# Exploring a minibinder against a HicB family protein

The target is a HicB family protein from *Nonomuraea cavernae*.

Target sequence: MTQQISVIIDVTRQDGYWNGIPRDTPGSGAGRTLAELEEELSAIMPLMLGCEPDEVELVYNYTGLPQEVRQDLERFRTLREQRDQIEESLRKIGSRVATRLKKEKVTDEDTGRLLGGLSRQRVGQLRAG

Starting binder: MDRNKRKQIRKLLKSQKKMLERVENLQERNVRFSEEDERFFKHAEATFKSILRKFEKGEDVSKEEYKELAENYRKLAELMERISRR

Backbone model:
């Protein structure tokens, strides 16, 4: 069983740097990119906590961004999840249609037309799974 | 000194150097610090140099020392945040 310590990092942006401030752990990190910030905090937080790097999970909270930006980011993430769910449903339904119409000896070209303009290559991809 | 801990301390020292350079750059741009903030900056710089010197010689950096570096970093970050709000 992996023991995991979650460290919440409040992230602000100043003078072209991302600054990460852990809520309940000593230390801070900074980077010109978020990747740089993560690299720094991933090394420092286990040292401060006295544990191994793989025992720490960093959770970033972008409190330093404007509220309307944070709201738009949350909406964007939600819409992406909805899009992914819709795409999964379309793949499942499309696969069933492509499979059934193959048994009815309908060409993949015609099946694509029935599915709203998909290419015959896409119909084959849907049937294959 | 543990090899993994040595790598972690090296990154902490690198982070300190970057933060001190950021504060120094603000001073070069004529951003005025209070007397107390300037004394703290000089203290943080001296502490960093002392611990870096030990680290480069291969001496052990104690838990108290690297925790002091981390606390100094936090205070420097708070100073930077106060100044940028002006």
């Amino acid at each position: 069983m992996t023991q995991q310590i979650s460290v919440i990092i409040d992230v602000t942006r100043q003078d072209g740097y991302w600054n990460g401030i852990p809520r309940d752990t000593p230390g801070s990190g900074a980077g010109r990119t978020l990747a740089e910030l993560e690299e720094e905090l991933s090394a420092i937080m286990p040292l401060m906590l006295g544990c191994e790097p793989d025992e720490v999970e960093l959770v970033y909270n972008y409190t330093g961004l404007p509220q309307e930006v944070r709201q738009d980011l949350e909406r964007f993430r939600t819409l992406r999840e909805q899009r992914d769910q819709i795409e999964e449903s379309l793949r499942k339904i499309g696969s069933r249609v492509a499979t059934r119409l193959k048994k009815e000896k309908v060409t993949d070209e015609d099946t694509g037309r029935l599915l709203g303009g998909l290419s015959r290559q896409r119909v084959g991809q849907l049937r294959a799974g | 000194m543990d090899r993994n801990k040595r790598k972690q301390i090296r990154k902490l020292l690198k982070s300190q150097k970057k933060m001190l350079e950021r504060v120094e750059n603000l001073q070069e741009r004529n951003v005025r610090f209070s007397e107390e903030d300037e004394r703290f900056f000089k203290h943080a710089e001296a502490t960093f140099k002392s611990i870096l010197r030990k680290f480069e010689k291969g001496e052990d950096v104690s838990k108290e020392e690297y925790k002091e570096l981390a606390e100094n970093y936090r205070k420097l970050a708070e100073l930077m945040e106060r100044i940028s709000r002006r």

Nothing here has been assayed: all structures and effects on binding are a model's predictions.

## Step 1: Met19 to Phe

Met19, on the binder's helix 1, has no lasting contact with the target. Replacing it with Phe brings a large increase in predicted binding over the starting design.

Phe19 only grazes target Asn19, which hardly explains the gain. Elsewhere, binder Ala70 and Arg74 gain hydrogen bonds to the target's backbone while binder Tyr73 loses one, so the ring may act by shifting the binder's seating. This becomes the running best.

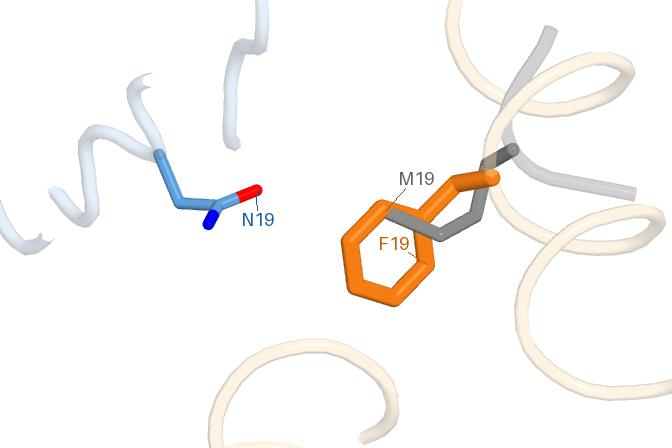
Met19 to Phe beside target Asn19, with the old side chain gray, the new one orange and the target blue. Only one of the repeated predictions is pictured each time, with dashes for its possible hydrogen bonds; the text follows the consensus of the predictions, so the two can differ.

## Step 2: Arg22 to Phe

Arg22, on helix 1, rests against target Tyr17 and hydrogen-bonds to target Asn19. With Phe here, the binder is predicted to grip far worse than the running best.

The model finds no reliable placement, possibly because Phe cannot supply that hydrogen bond. Arg22 stays.

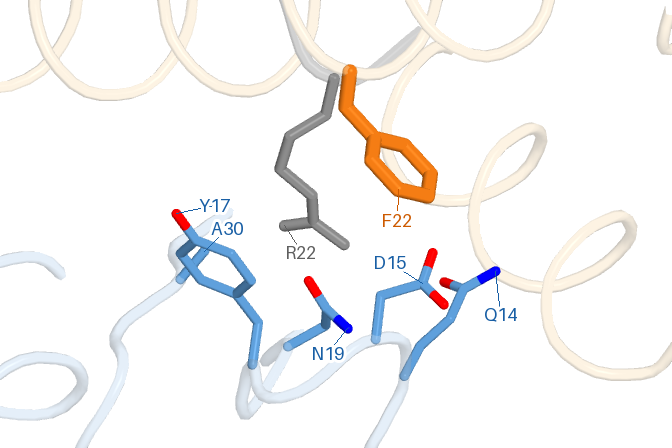
Arg22 to Phe, overlaid on the earlier pose, near target Tyr17 and Asn19.

## Step 3: Glu71 to Ser and Met80 to Phe

On helix 3, Glu71 brushes target Pro26 and Met80 brushes target Gln14. With Ser and Phe in place, the modelled binder falls far short of the running best.

Ser71 still skims target Pro26, and Phe80 only grazes target Gln14, Asp15 and Asn19. Binder Arg74 stops packing against target Arg23, but these small shifts leave the drop unexplained. Neither replacement is kept.

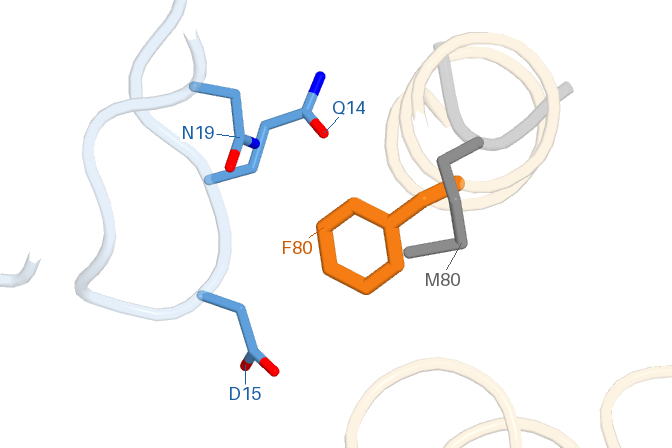
Met80 to Phe near target Gln14, Asp15 and Asn19.

## Step 4: Arg22 to Asn

Arg22, the partner of target Tyr17 and Asn19, now becomes a short polar residue. When Asn is introduced, the predicted complex is much weaker.

No dependable pose emerges. Together with step 2, this suggests that the site needs arginine's reach or charge, beyond polarity or bulk alone. Arg22 remains.

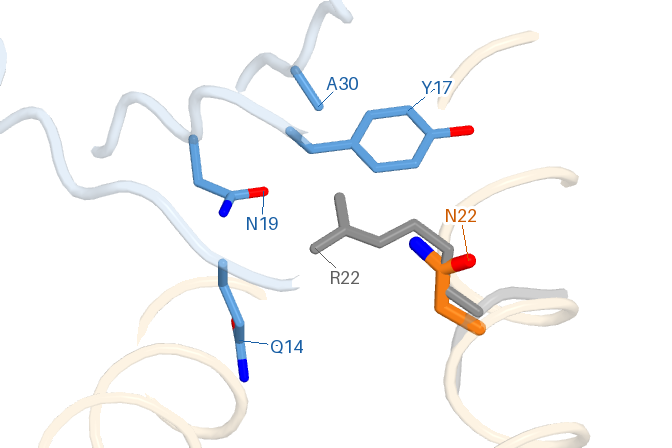
Arg22 to Asn, overlaid on the earlier pose, near target Tyr17 and Asn19.

## Step 5: Lys67 to Arg and Met80 to Val

Lys67, on helix 3, lightly touches target Met48, as Met80 does target Gln14. Computed affinity following both replacements turns out much lower.

Arg67 hydrogen-bonds to the backbone of target Met48, Val80 stays marginal, and binder Arg29 gains a salt bridge to target Asp15. Binder Arg74 again loses its packing with target Arg23. Added polar contacts evidently guarantee nothing, and the cause is unclear. Both are discarded.

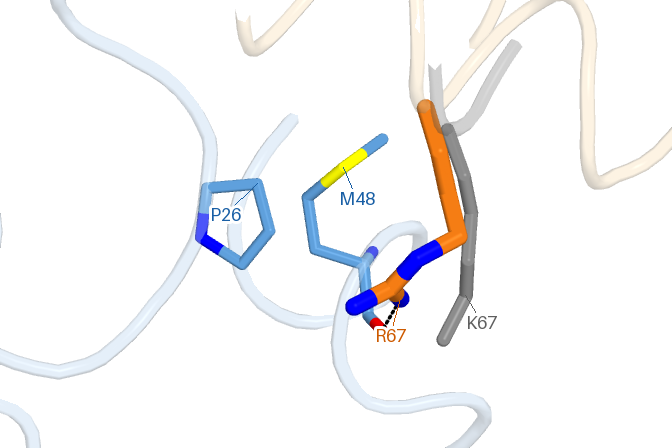
Lys67 to Arg near target Pro26 and Met48.

## Step 6: Phe19 to Ile and Glu81 to Asp

Phe19 grazes target Asn19, while Glu81, on helix 3, skims target Thr12 and Ile21. The predicted verdict on this pair is sharply worsened binding.

The binder cannot be placed with confidence. Losing the ring that helped in step 1 may matter, but the two effects cannot be separated. The running best stands.

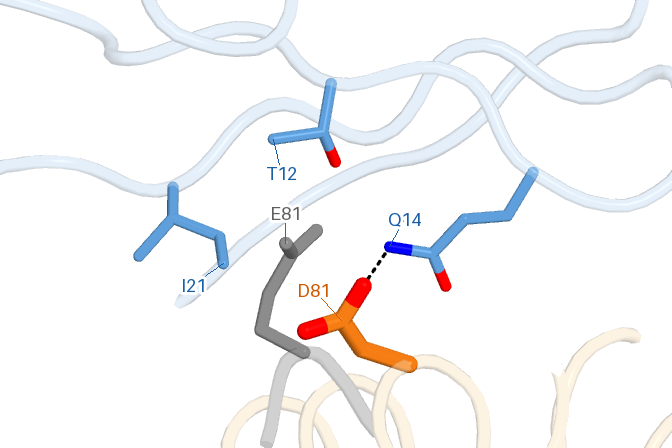
Glu81 to Asp near target Thr12, Gln14 and Ile21.

## Step 7: Leu12 to Ile

Leu12, on helix 1, nestles against target Ile44. Swapping it for its isomer causes a large decrease in predicted binding.

The pose becomes uncertain. Ile branches closer to the backbone and favors helices less, so shape probably matters here as well as hydrophobicity. Leu12 is retained.

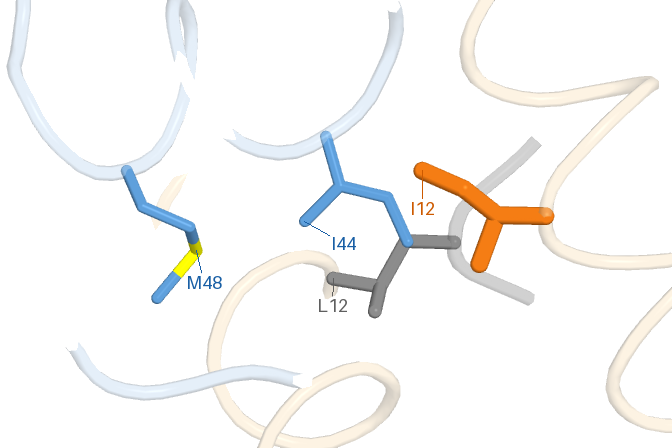
Leu12 to Ile near target Ile44 and Met48.

## Step 8: Ile9 to Val and Glu81 to Leu

Ile9, on helix 1, leans on target Leu47, and Glu81 just reaches target Thr12 and Ile21. With Val and Leu, the binder is expected to grip less well.

Val9 still meets target Leu47, and Leu81 settles against target Thr12. The smaller Val may pack less fully, though either replacement could be responsible. Neither carries forward.

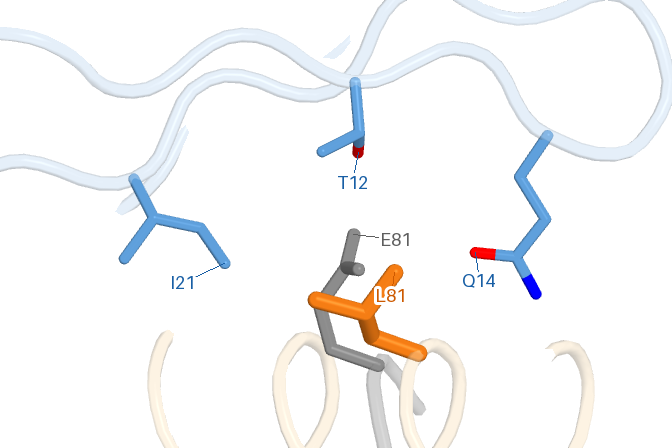
Glu81 to Leu near target Thr12, Gln14 and Ile21.

## Step 9: Ser15 to Asp

Ser15, on helix 1, hydrogen-bonds to target Glu40. With Asp in place, the binder is predicted to underperform the running best by a wide margin.

No convincing arrangement is found. The likely reason is that a hydrogen-bond donor gives way to a negative charge facing another carboxylate. Ser15 stays.

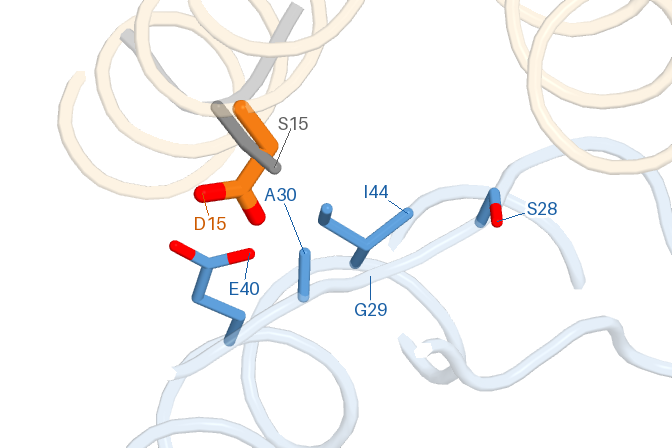
Ser15 to Asp, overlaid on the earlier pose, near target Glu40 and Ile44.

## Step 10: Tyr73 to Ser

Tyr73, on helix 3, lies against Ser28 in a target loop. When Ser is introduced, the modelled complex is tighter.

Ser73 hydrogen-bonds to target Ser28 through both backbone and side chain. Binder Phe19 now packs against target Ser28 and Gly29, and binder Lys18 bonds to the backbone of target Ala30, although binder Arg74 lets go of target Arg23. Removing the bulky ring plausibly lets the loop sit closer. This becomes the running best.

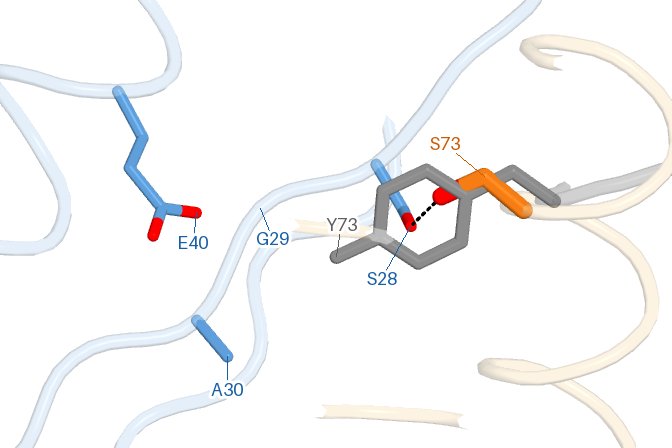
Tyr73 to Ser near target Ser28, Gly29 and Ala30.

## Step 11: Tyr66 to Glu and Ser73 to Lys

Tyr66, on helix 3, covers target Leu47 and Met48, while Ser73 bonds to target Ser28. Predicted affinity after these replacements is far lower.

The model cannot settle on a pose. Glu would put charge on a hydrophobic patch and Lys could crowd the loop; either might explain the loss. Both are dropped.

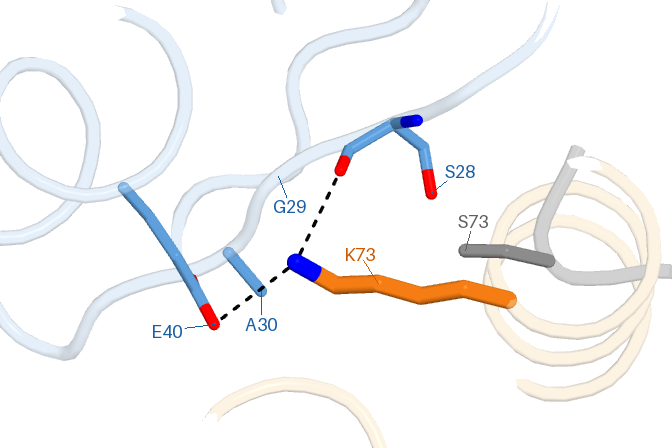
Ser73 to Lys near target Ser28, Gly29 and Ala30.

## Step 12: Arg29 to Glu and Arg74 to Tyr

Arg29, on helix 1, brushes target Asp15. Arg74, on helix 3, rests on target Ile21 and hydrogen-bonds to the backbone of target Pro22 and Thr25. The computed verdict with Glu and Tyr is worsened binding.

Glu29 makes no stable contact, and Tyr74 keeps the packing without the bonds. Binder Ser73 also loses a bond to target Ser28. Lost hydrogen bonds may be responsible, as may repulsion between Glu29 and target Asp15. Both arginines stay.

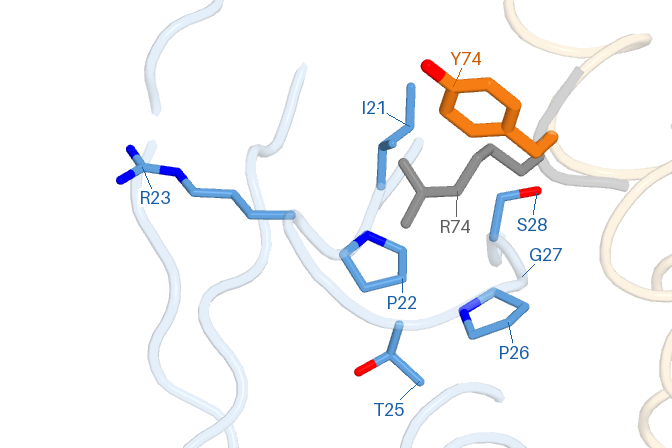
Arg74 to Tyr near target Ile21, Pro22 and Thr25.

## Step 13: Leu12 to Ile and Glu81 to Lys

Leu12 meets target Ile44, and Glu81 grazes target Thr12, Gln14 and Ile21. Together, the replacements decrease predicted binding.

Ile12 keeps the contact with target Ile44, while Lys81 only skims target Gln14. Step 7 makes Ile12 a suspect, but this milder loss cannot be credited to Lys81, since position 73 has also changed. Neither is kept.

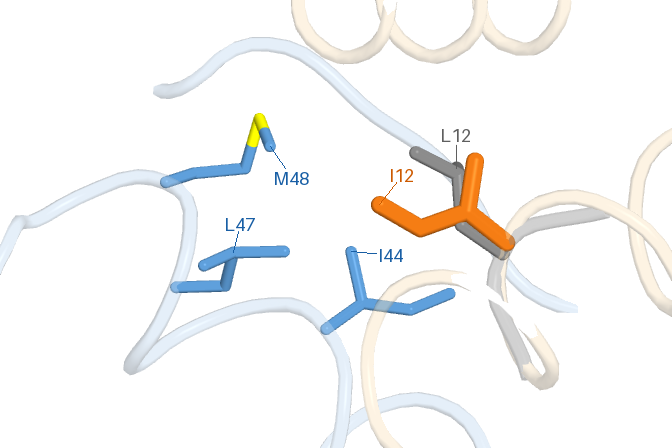
Leu12 to Ile near target Ile44, Leu47 and Met48.

## Step 14: Lys5 to Leu

Lys5, early in helix 1, lies against target Leu47. With Leu here, the binder's modelled grip is worse.

Leu5 hardly reaches that residue, and binder Gln8 and Lys11 lose packing with target Ala43 and Glu40, respectively. Lysine's long hydrocarbon stem probably spans the gap better. Lys5 remains.

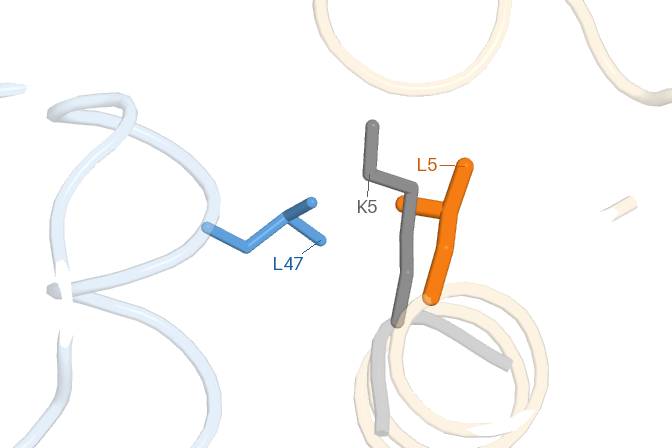
Lys5 to Leu beside target Leu47.

## Step 15: Ile9 to Trp

Ile9 also sits against target Leu47. With Trp in place, predicted binding falls far below the running best.

Trp9 preserves the contact, and binder Ser15 gains packing with target Glu40. The ring may be too bulky, but the contacts do not show why binding is predicted to suffer. Ile9 stays.

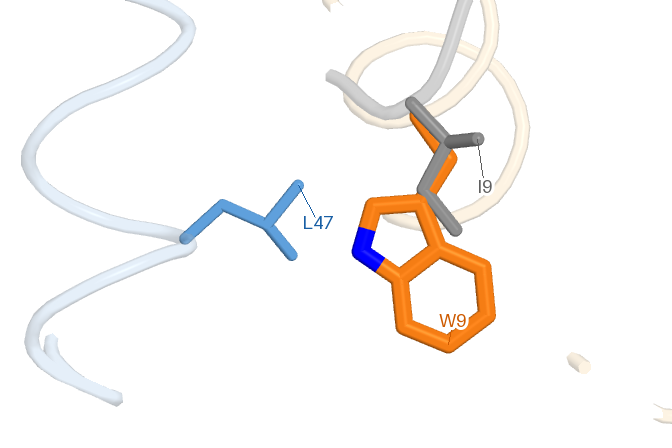
Ile9 to Trp beside target Leu47.

## Step 16: Asn4 to Gln and Met80 to Ile

Asn4, on helix 1, has no regular partner, while Met80 now packs against target Gln14 and bonds to it through the binder's backbone. When Gln and Ile are introduced, the predicted complex is tighter.

Gln4 hydrogen-bonds to target Glu52 and rests on target Pro53, whereas Ile80 has no lasting contact. Glutamine's extra reach is a plausible cause, though neither replacement is tested alone. Both are kept.

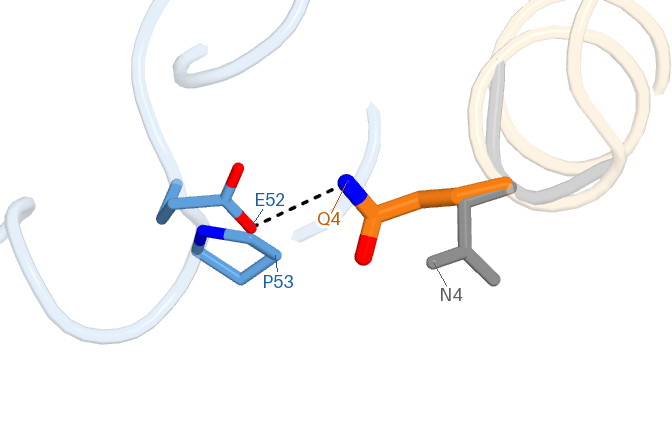
Asn4 to Gln near target Glu52 and Pro53.

## What this target wants

The best design combines Asn4 to Gln, Met19 to Phe, Tyr73 to Ser and Met80 to Ile. Its interface is confidently modelled, and it is predicted to bind far better than the start.

Final binder: MDRQKRKQIRKLLKSQKKFLERVENLQERNVRFSEEDERFFKHAEATFKSILRKFEKGEDVSKEEYKELAENSRKLAELIERISRR

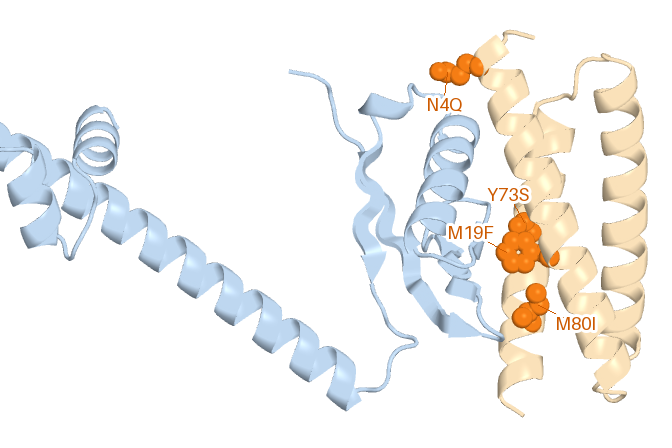
The final complex, with the target pale blue, the binder pale orange and side chains changed from the start as orange spheres.

The predictions favor covering the target's hydrophobic Ile44, Leu47 and Met48 with well-fitted side chains from helices 1 and 3: long Lys5, medium-sized Ile9, Leu12 and aromatic Tyr66. Along target residues 26 to 30, they favor small binder residues, Ala70 and Ser73, with the ring of binder Phe19 alongside.

They also favor hydrogen-bond donors that reach their partners. Binder Lys11, Ser15 and Lys18 face target Glu39 and Glu40, and binder Arg22 meets target Tyr17 and Asn19. Binder Arg74 bonds to the target's backbone and binder Gln4 to target Glu52, although those positions are tested only in paired replacements.

In the binder, the predictions argue against negative charge at 15, Phe or Asn at 22, Ile at 12, Leu at 5 and large rings at 9 or 73.